# A nanobody against diadenosine tetraphosphate hydrolase

The target is diadenosine tetraphosphate hydrolase from Gammaproteobacteria: MFQIDPRLAGDSLEVASLTLCQVLLLNDCRYDWLVLVPRRESVTEVLDLSPQDQAQLWREVTLVAQVLRSAHPDGKLNIGALGNVVRQLHLHVLLRQEGDPAWPGPVWGHSPREPHTAEAGRAAMERWRALLAQEAQA

The starting binder is a 117-residue nanobody: QVQLQESGGGLVQAGGSLRLSCAASGSTSGISEMGWYRQAPGKQRELVAVIYGEDTRYADSVKGRFTISRDNAKNTVYLQMDSLRPEDTAVYYCNAIVGAIPYVQYWGQGTQVTVSS

The predicted pose of the binder on its target:
């Protein structure tokens, strides 16, 4: 039975379900940072996915990337997978801007998350959900 | 920000025991994992033991001799080191991980353990 790793879920807010991936918003108010988790049991690496699922994963990564870029055309996308602490396969898709707290370095390892307030987090999650739904139907 | 303070190192004869302590202070609510690493002269830092929730993991070289434990009320992790050997001689560093995906590591200043034969 597929389940999102509790540590991954604890850092995040639920946004939407795509065909393959669950989409989460990392709960860090400093960044527009989405995380995709393929809904497949026992997958820790991209290579554990079938070729069809690998292709679908990339389509969903690019869908999310397009949504982020459309919302912030002047930003820079960072895309990556790092599984050293949480082994479950998850793909980060986030928007970077000059002057963000970690710029120009990677966000991974830089500083602890700054959670949204409950109200702001809910608003952010609902906004990304709506934008993802709109882009998926276009 | 997390600060880590180790204590309990020293000189001990082979076969003896030591207990290390590491107290965490500052913004500790986000700590997901704590552990001990060690570095002998001329070697790379290596994992000794970690504790995450109720789960523990140990390097093969210390299994059965070392025990990691935690006092959540004090934000303190302990390393009980029994049956010490000269090859356990190293600086022992406390490590804390805040978060998960992303995570940030914090390190203590280290405490010297010297095991004489």
């Amino acid at each position: 039975m597929f389940q999102i790793d509790p540590r991954l879920a604890g850092d995040s807010l639920e946004v939407a379900s795509l065909t393959l991936c669950q989409v989460l918003l990392l709960n860090d108010c400093r960044y527009d940072w989405l995380v995709l988790v393929p809904r497949r049991e026992s997958v820790t690496e991209v290579l554990d996915l079938s070729p069809q699922d690998q292709a679908q994963l990339w389509r969903e990564v690019t869908l999310v990337a397009q949504v982020l870029r459309s919302a912030h055309p002047d930003g820079k996308l960072n895309i990556g997978a790092l599984g050293n602490v949480v082994r479950q396969l998850h793909l980060h898709v986030l928007l970077r801007q000059e002057g963000d707290p970690a710029w120009p370095g990677p966000v991974w390892g830089h500083s602890p998350r700054e959670p949204h307030t409950a109200e702001a987090g809910r608003a952010a999650m609902e906004r990304w959900r709506a934008l993802l739904a709109q882009e998926a139907q276009a | 920000q997390v600060q880590l303070q180790e204590s309990g190192g020293g000189l001990v004869q082979a076969g003896g025991s030591l207990r290390l302590s590491c107290a965490a202070s500052g913004s500790t609510s986000g700590i997901s994992e704590m552990g001990w690493y060690r570095q002998a002269p001329g070697k790379q830092r290596e994992l000794v033991a970690v504790i995450y929730g109720e789960d523990t993991r140990y390097a093969d070289s210390v299994k059965g001799r070392f025990t990691i434990s935690r006092d959540n009320a004090k934000n303190t992790v302990y390393l009980q080191m029994d049956s010490l050997r000269p090859e356990d001689t190293a600086v022992y560093y406390c490590n804390a991980i805040v978060g998960a995906i992303p995570y940030v590591q914090y390190w203590g200043q280290g405490t010297q353990v010297t095991v004489s034969s």

The target's site includes helical Arg7, Leu8 and Asp11, strand residues Leu26, Trp33, Val35 and His92, and loops bearing Leu82 to His90 and Val107 to Arg113. The nanobody, numbered sequentially rather than by an antibody scheme, meets it mainly through CDR3.

All structures and binding changes here are computed predictions, not measurements. Each mutant is compared with the parent, the best design so far.

## 1. Pro102Asn

Does Pro102Asn, in CDR3, help or harm predicted binding? It helps. Proline rests against the target's Leu26 and Trp33. Asparagine keeps Trp33, gives up Leu26 and hydrogen-bonds to the target backbone at Gly109 and Ser111. Neighboring contacts shift too, but the likely benefit is an amide that pairs with backbone groups as proline's ring cannot. This mutant becomes the parent.

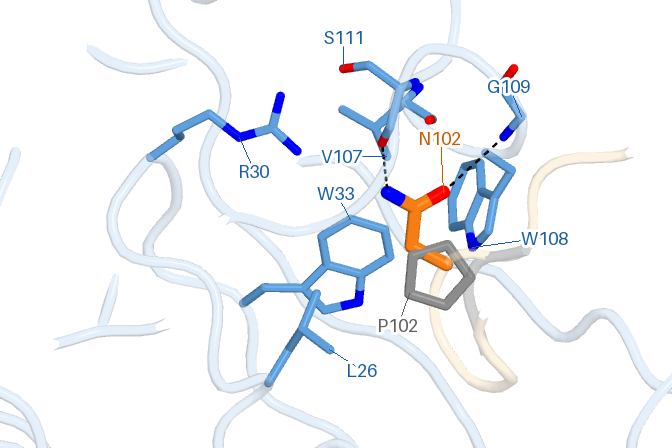
Pro102Asn near the target's Trp33, Gly109 and Ser111, with the old side chain gray, the new one orange and target residues blue. These views use one predicted model apiece and draw its polar contacts as dashes; the text counts only contacts that most of the models share.

## 2. Tyr103His

What consequence does Tyr103His have for modelled binding? Essentially none. Both CDR3 rings lie against the target's Val85. The backbone hydrogen bond to the target's Gly109 passes from binder position 103 to Asn102, replacing that residue's earlier bond there, and the binder's Ile101 loses its bond to the target's Asp11. A smaller, more polar ring seems tolerable, but the parent stays.

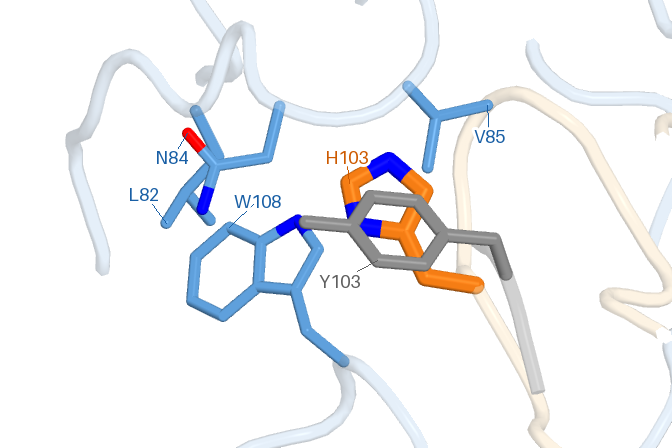
Tyr103His beside the target's Leu82, Val85 and Trp108.

## 3. Gly99Pro, Ala100Pro and Tyr103Val

With Gly99Pro, Ala100Pro and Tyr103Val together, would the binder be expected to hold more firmly? No, far less firmly, and it cannot be placed with confidence. In the parent, Gly99 grazes the target's Asp11, Ala100 touches Arg7 and bonds through its backbone to Asp11, and Tyr103 covers Val85. Consecutive prolines may distort CDR3, and valine removes a ring, but we cannot apportion the blame.

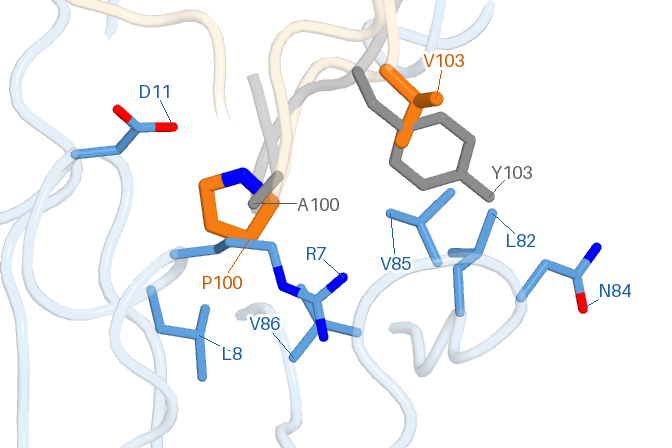
Ala100Pro and Tyr103Val with the target's Arg7, Asp11 and Val85.

## 4. Asn102Ile

Should I prioritize Asn102Ile? No, predicted binding falls steeply. Isoleucine touches the target's Leu26, Trp33 and Val107, but forfeits asparagine's hydrogen bonds to Gly109 and Ser111. Next door, the binder's Ile101 slips off the target's Trp33 and Val35. Extra hydrophobic contact apparently cannot replace well-placed polar bonds here.

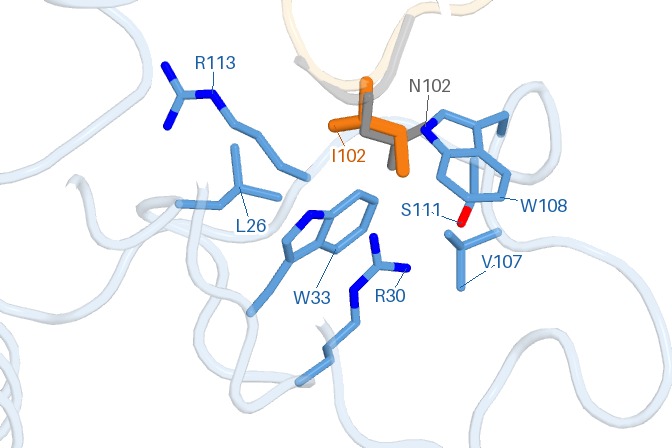
Asn102Ile among the target's Leu26, Trp33, Val107 and Ser111.

## 5. Tyr52Asp

Assume Tyr52Asp is introduced in CDR2: is binding predicted to drop? No, it stays about level. Tyrosine lies against the target's Arg7, whereas aspartate forms a salt bridge with it. Arginine can partner either an aromatic face or a negative charge, and here the exchange seems even. We keep tyrosine.

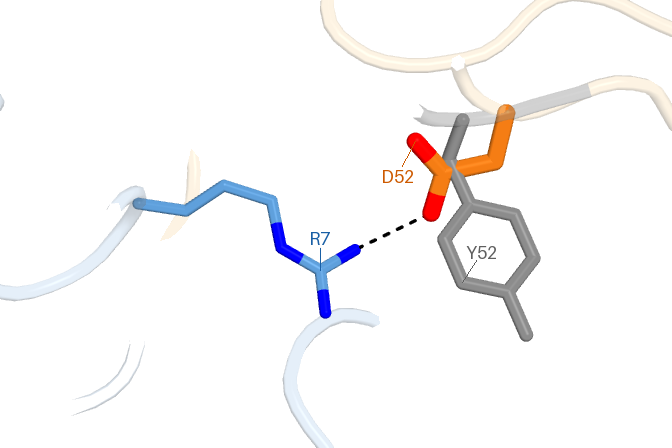
Tyr52Asp next to the target's Arg7.

## 6. Ile101Arg

Is Ile101Arg a help or a harm to computed binding? A serious harm, with no reliable docking. This CDR3 isoleucine nestles among the target's Leu8, Asp11, Leu26, Trp33 and Val35, with a backbone hydrogen bond to Asp11. Despite that acid, the pocket is mostly hydrophobic and probably cannot accommodate a long, charged side chain.

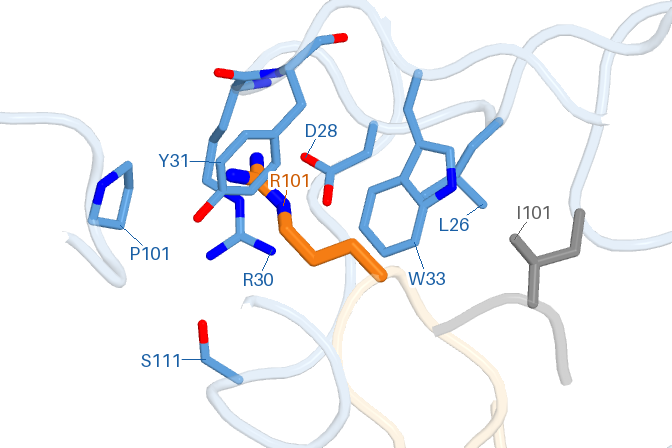
Ile101Arg laid onto the parent's pose, near the target's Leu26, Asp28 and Trp33.

## 7. Val104Ile

What does Val104Ile do to predicted binding? Very little. Both CDR3 side chains sit against the target's Gly109, Ser111 and Pro112. The extra methylene finds no new partner, so this loop surface seems to accept either branched hydrophobe. Valine stays.

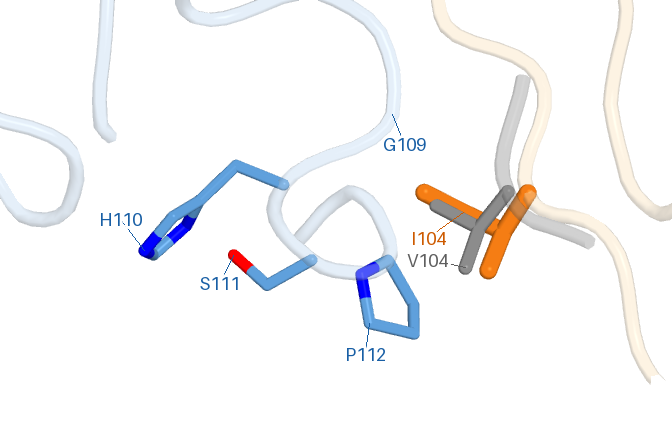
Val104Ile against the target's Gly109, Ser111 and Pro112.

## 8. Val98Ile

Had Val98Ile been chosen, would the modelled grip be firmer? No, about as firm as before. In this parent the CDR3 valine only brushes the target's Pro112, and isoleucine does the same. The added length brings no closer fit, and the parent is unchanged.

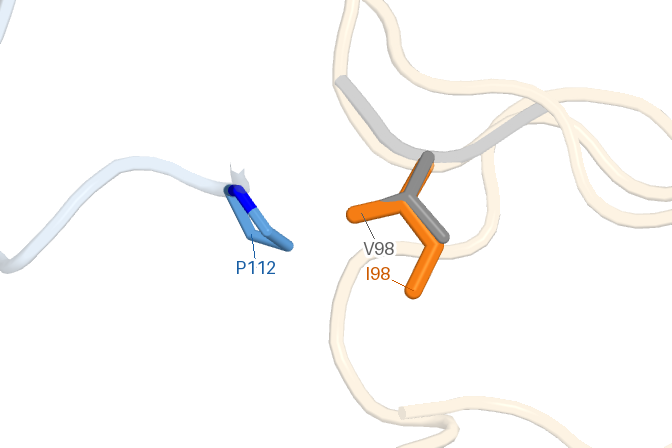
Val98Ile near the target's Pro112.

## 9. Tyr52Trp, Ile101Met and Tyr103Phe

Should a mutant combining Tyr52Trp, Ile101Met and Tyr103Phe get priority? Yes, predicted binding rises. Tryptophan keeps the contact with the target's Arg7. Methionine holds the target's Leu8, Asp11, Leu26 and Val35 and reaches His92, while losing Trp33 and the backbone bond to Asp11. Phenylalanine gives up its backbone bond to the target's Gly109 but adds Leu82 and Trp108 to Val85.

Better hydrophobic fit is a plausible explanation, though no single mutation can claim the credit. All three pass into the new parent.

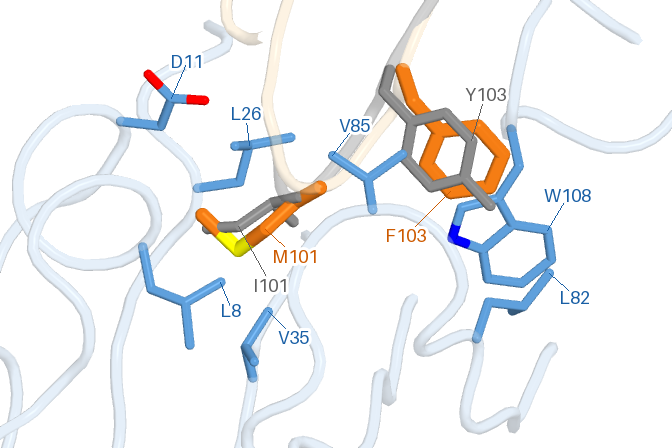
Ile101Met and Tyr103Phe with the target's Leu8, Leu26, Val35, Leu82, Val85 and Trp108.

## 10. Asn102Arg

Suppose we introduce Asn102Arg: is binding expected to drop? Yes, sharply, and no dependable pose emerges. The parent's asparagine touches the target's Trp33, pairs backbone to backbone with Gly109 and bonds to the backbone of Ser111. Arginine can donate hydrogen bonds too, but is probably too long and highly charged for this spot.

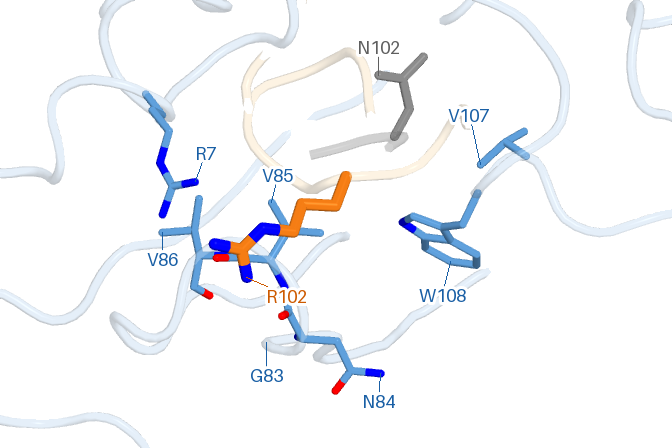
Asn102Arg laid onto the parent's pose, near the target's Val85, Val107 and Trp108.

## 11. Ile97Val, Gly99Ala and Phe103Leu

Do Ile97Val, Gly99Ala and Phe103Leu together help or harm predicted binding? They harm it greatly, leaving the binder's position uncertain. In the parent's CDR3, Ile97 meets the target's Val85, Gly99 skims Asp11, and Phe103 contacts Leu82, Val85 and Trp108. Shrinking the hydrophobes could loosen the fit, or replacing glycine could strain the loop. This mutant cannot distinguish those explanations.

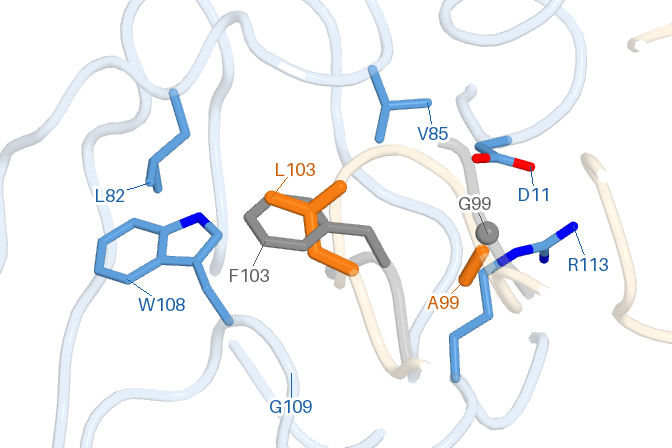
Phe103Leu and Gly99Ala near the target's Asp11, Leu82, Val85 and Trp108.

## 12. Met101Ile, Asn102Pro and Phe103Tyr

What follows for computed binding from Met101Ile, Asn102Pro and Phe103Tyr? It becomes much weaker. These mutations restore the starting CDR3. Isoleucine fills the pocket and regains the backbone bond to the target's Asp11. Tyrosine recovers its bond to Gly109 but leaves Leu82 and Trp108. Proline touches the target's Leu26, Trp33 and Trp108 without asparagine's hydrogen bonds. The result agrees with the first mutant, although here position 102 is not isolated.

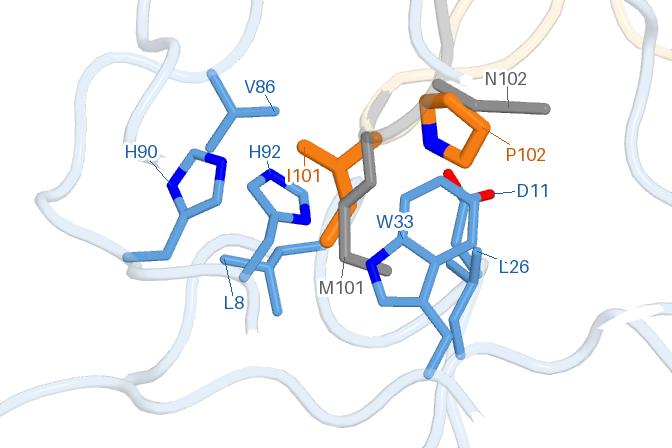
Met101Ile and Asn102Pro among the target's Leu8, Asp11, Leu26, Trp33 and His92.

## 13. Val104Thr

Would Val104Thr give a firmer predicted hold? No, a looser one. Threonine has nearly valine's shape, with a hydroxyl replacing a methyl, yet it makes only glancing contact with the target's Gly109, Ser111 and Pro112. The binder's Phe103 gains a backbone bond to Gly109 without making up the difference. This surface seems to prefer a nonpolar partner.

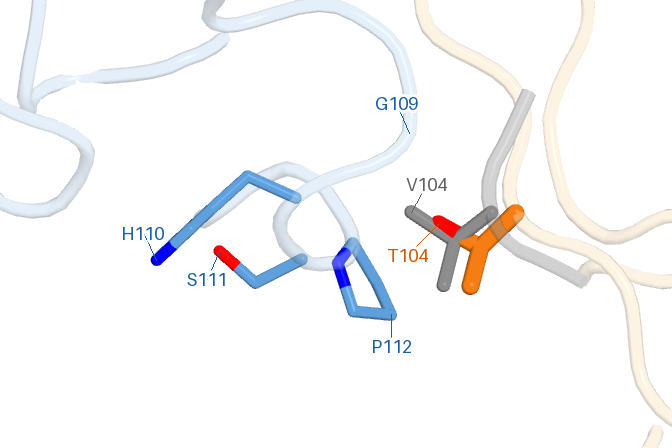
Val104Thr beside the target's Gly109, Ser111 and Pro112.

## 14. Val104Phe

Does Val104Phe deserve priority? No, modelled binding falls. Phenylalanine retains valine's contacts with the target's Gly109, Ser111 and Pro112 and adds His110, so the contacts alone do not explain the loss. Since isoleucine is tolerated and threonine is less favorable, we may infer a preference for modest, aliphatic side chains.

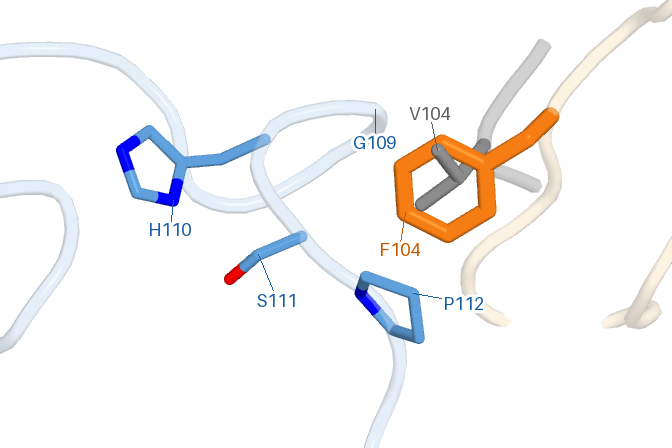
Val104Phe along the target's loop from Gly109 to Pro112.

## 15. Ser32Asp

If Ser32Asp is introduced in CDR1, is binding predicted to drop? No, it is predicted to rise. Serine scarcely reaches the target's Arg7 and Val85, while aspartate forms a salt bridge with Arg7. The binder's Val98 also settles onto the target's Pro112, and its Ile97 leaves Val85.

Compare Tyr52Asp, where a salt bridge replaces an aromatic contact. Here it replaces almost nothing, which may explain the gain. This mutant becomes the parent.

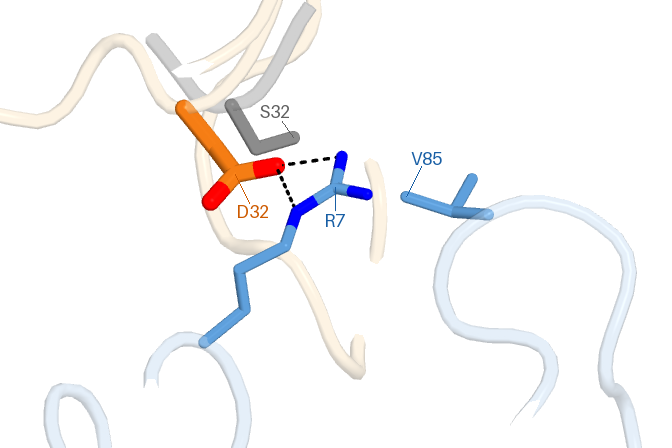
Ser32Asp with the target's Arg7 and Val85.

## 16. Glu33Trp

Does Glu33Trp, in CDR1, help or harm expected binding? It harms it severely. The binder's glutamate forms a salt bridge with the target's Arg7, and tryptophan trades this for contact with Val85. The binder's Trp52 also loses Arg7 and its Val98 loses Pro112, though its Met101 gains His92. Removing the charge and adding bulk probably unsettles the arrangement around the arginine.

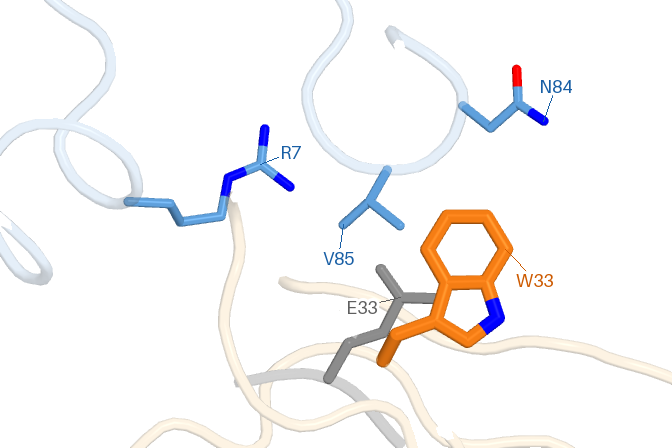
The binder's Glu33Trp near the target's Arg7, Asn84 and Val85.

## 17. Tyr106Asp

How does Tyr106Asp affect predicted binding? It weakens it greatly, and no convincing complex forms in the prediction. This CDR3 tyrosine has only marginal contact with the target's Pro112, too little to explain such a loss. Perhaps the ring supports the shape of CDR3, or a negative charge is unwelcome here.

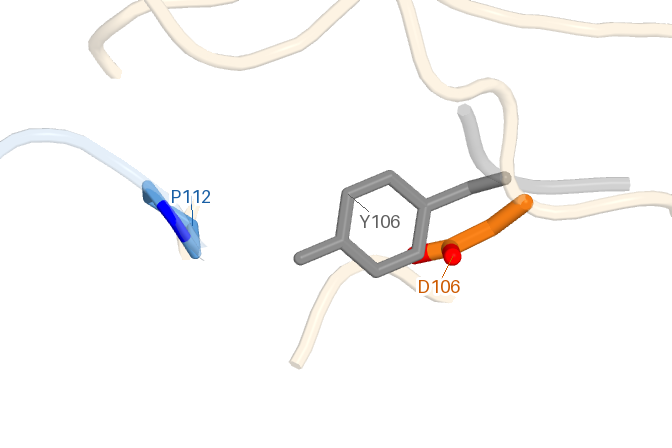
Tyr106Asp laid onto the parent's pose, near the target's Pro112.

## 18. Gly99Arg, Met101Leu and Asn102Tyr

Had Gly99Arg, Met101Leu and Asn102Tyr been chosen, would the computed hold be firmer? No, far less firm, with no trustworthy placement. In the parent, Gly99 sits at the edge of the target's Asp11, Met101 occupies the pocket by Leu8, Leu26 and Val35, and Asn102 bonds to Gly109 and Ser111. Tyrosine's bulk at 102 is a reasonable suspect, but the lost glycine or the branched leucine could also be responsible.

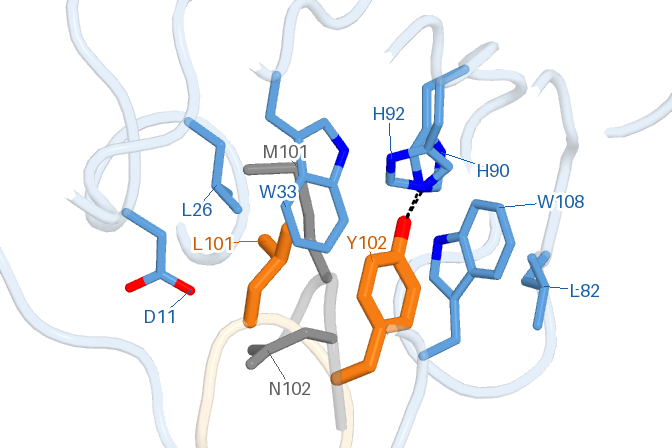
Asn102Tyr and Met101Leu near the target's Asp11, Leu26, Trp33 and Trp108.

## What this target wants

The best design is mutant 15, which carries Ser32Asp, Tyr52Trp, Ile101Met, Pro102Asn and Tyr103Phe. It has a confidently modelled interface and is predicted to bind far better than the start.

Its sequence is: QVQLQESGGGLVQAGGSLRLSCAASGSTSGIDEMGWYRQAPGKQRELVAVIWGEDTRYADSVKGRFTISRDNAKNTVYLQMDSLRPEDTAVYYCNAIVGAMNFVQYWGQGTQVTVSS

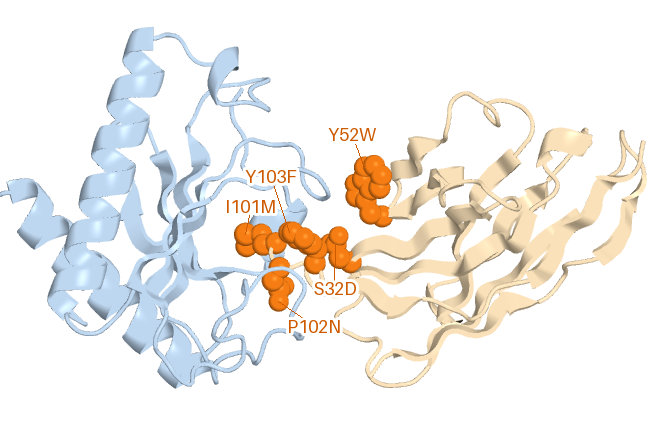
The whole final complex, with the target pale blue, the binder pale orange and the side chains that differ from the start as orange spheres.

The predictions favor a CDR3 that combines hydrophobic fit with backbone recognition. Binder position 101 suits methionine or isoleucine in the pocket lined by the target's Leu8, Leu26 and Val35. Position 102 favors asparagine, compact and polar, against the target backbone at Gly109 and Ser111. Position 103 suits an aromatic ring over the target's Val85, and 104 suits valine or isoleucine beside Pro112. Around the target's Arg7, the predictions favor acids at binder positions 32 and 33, with Trp52 and Ala100 alongside in the best design.

They disfavor arginine at binder position 101, every replacement tried for Asn102, threonine or phenylalanine at 104, tryptophan at 33 and aspartate at 106. Keeping Gly99 is prudent, although it is only ever changed alongside other residues.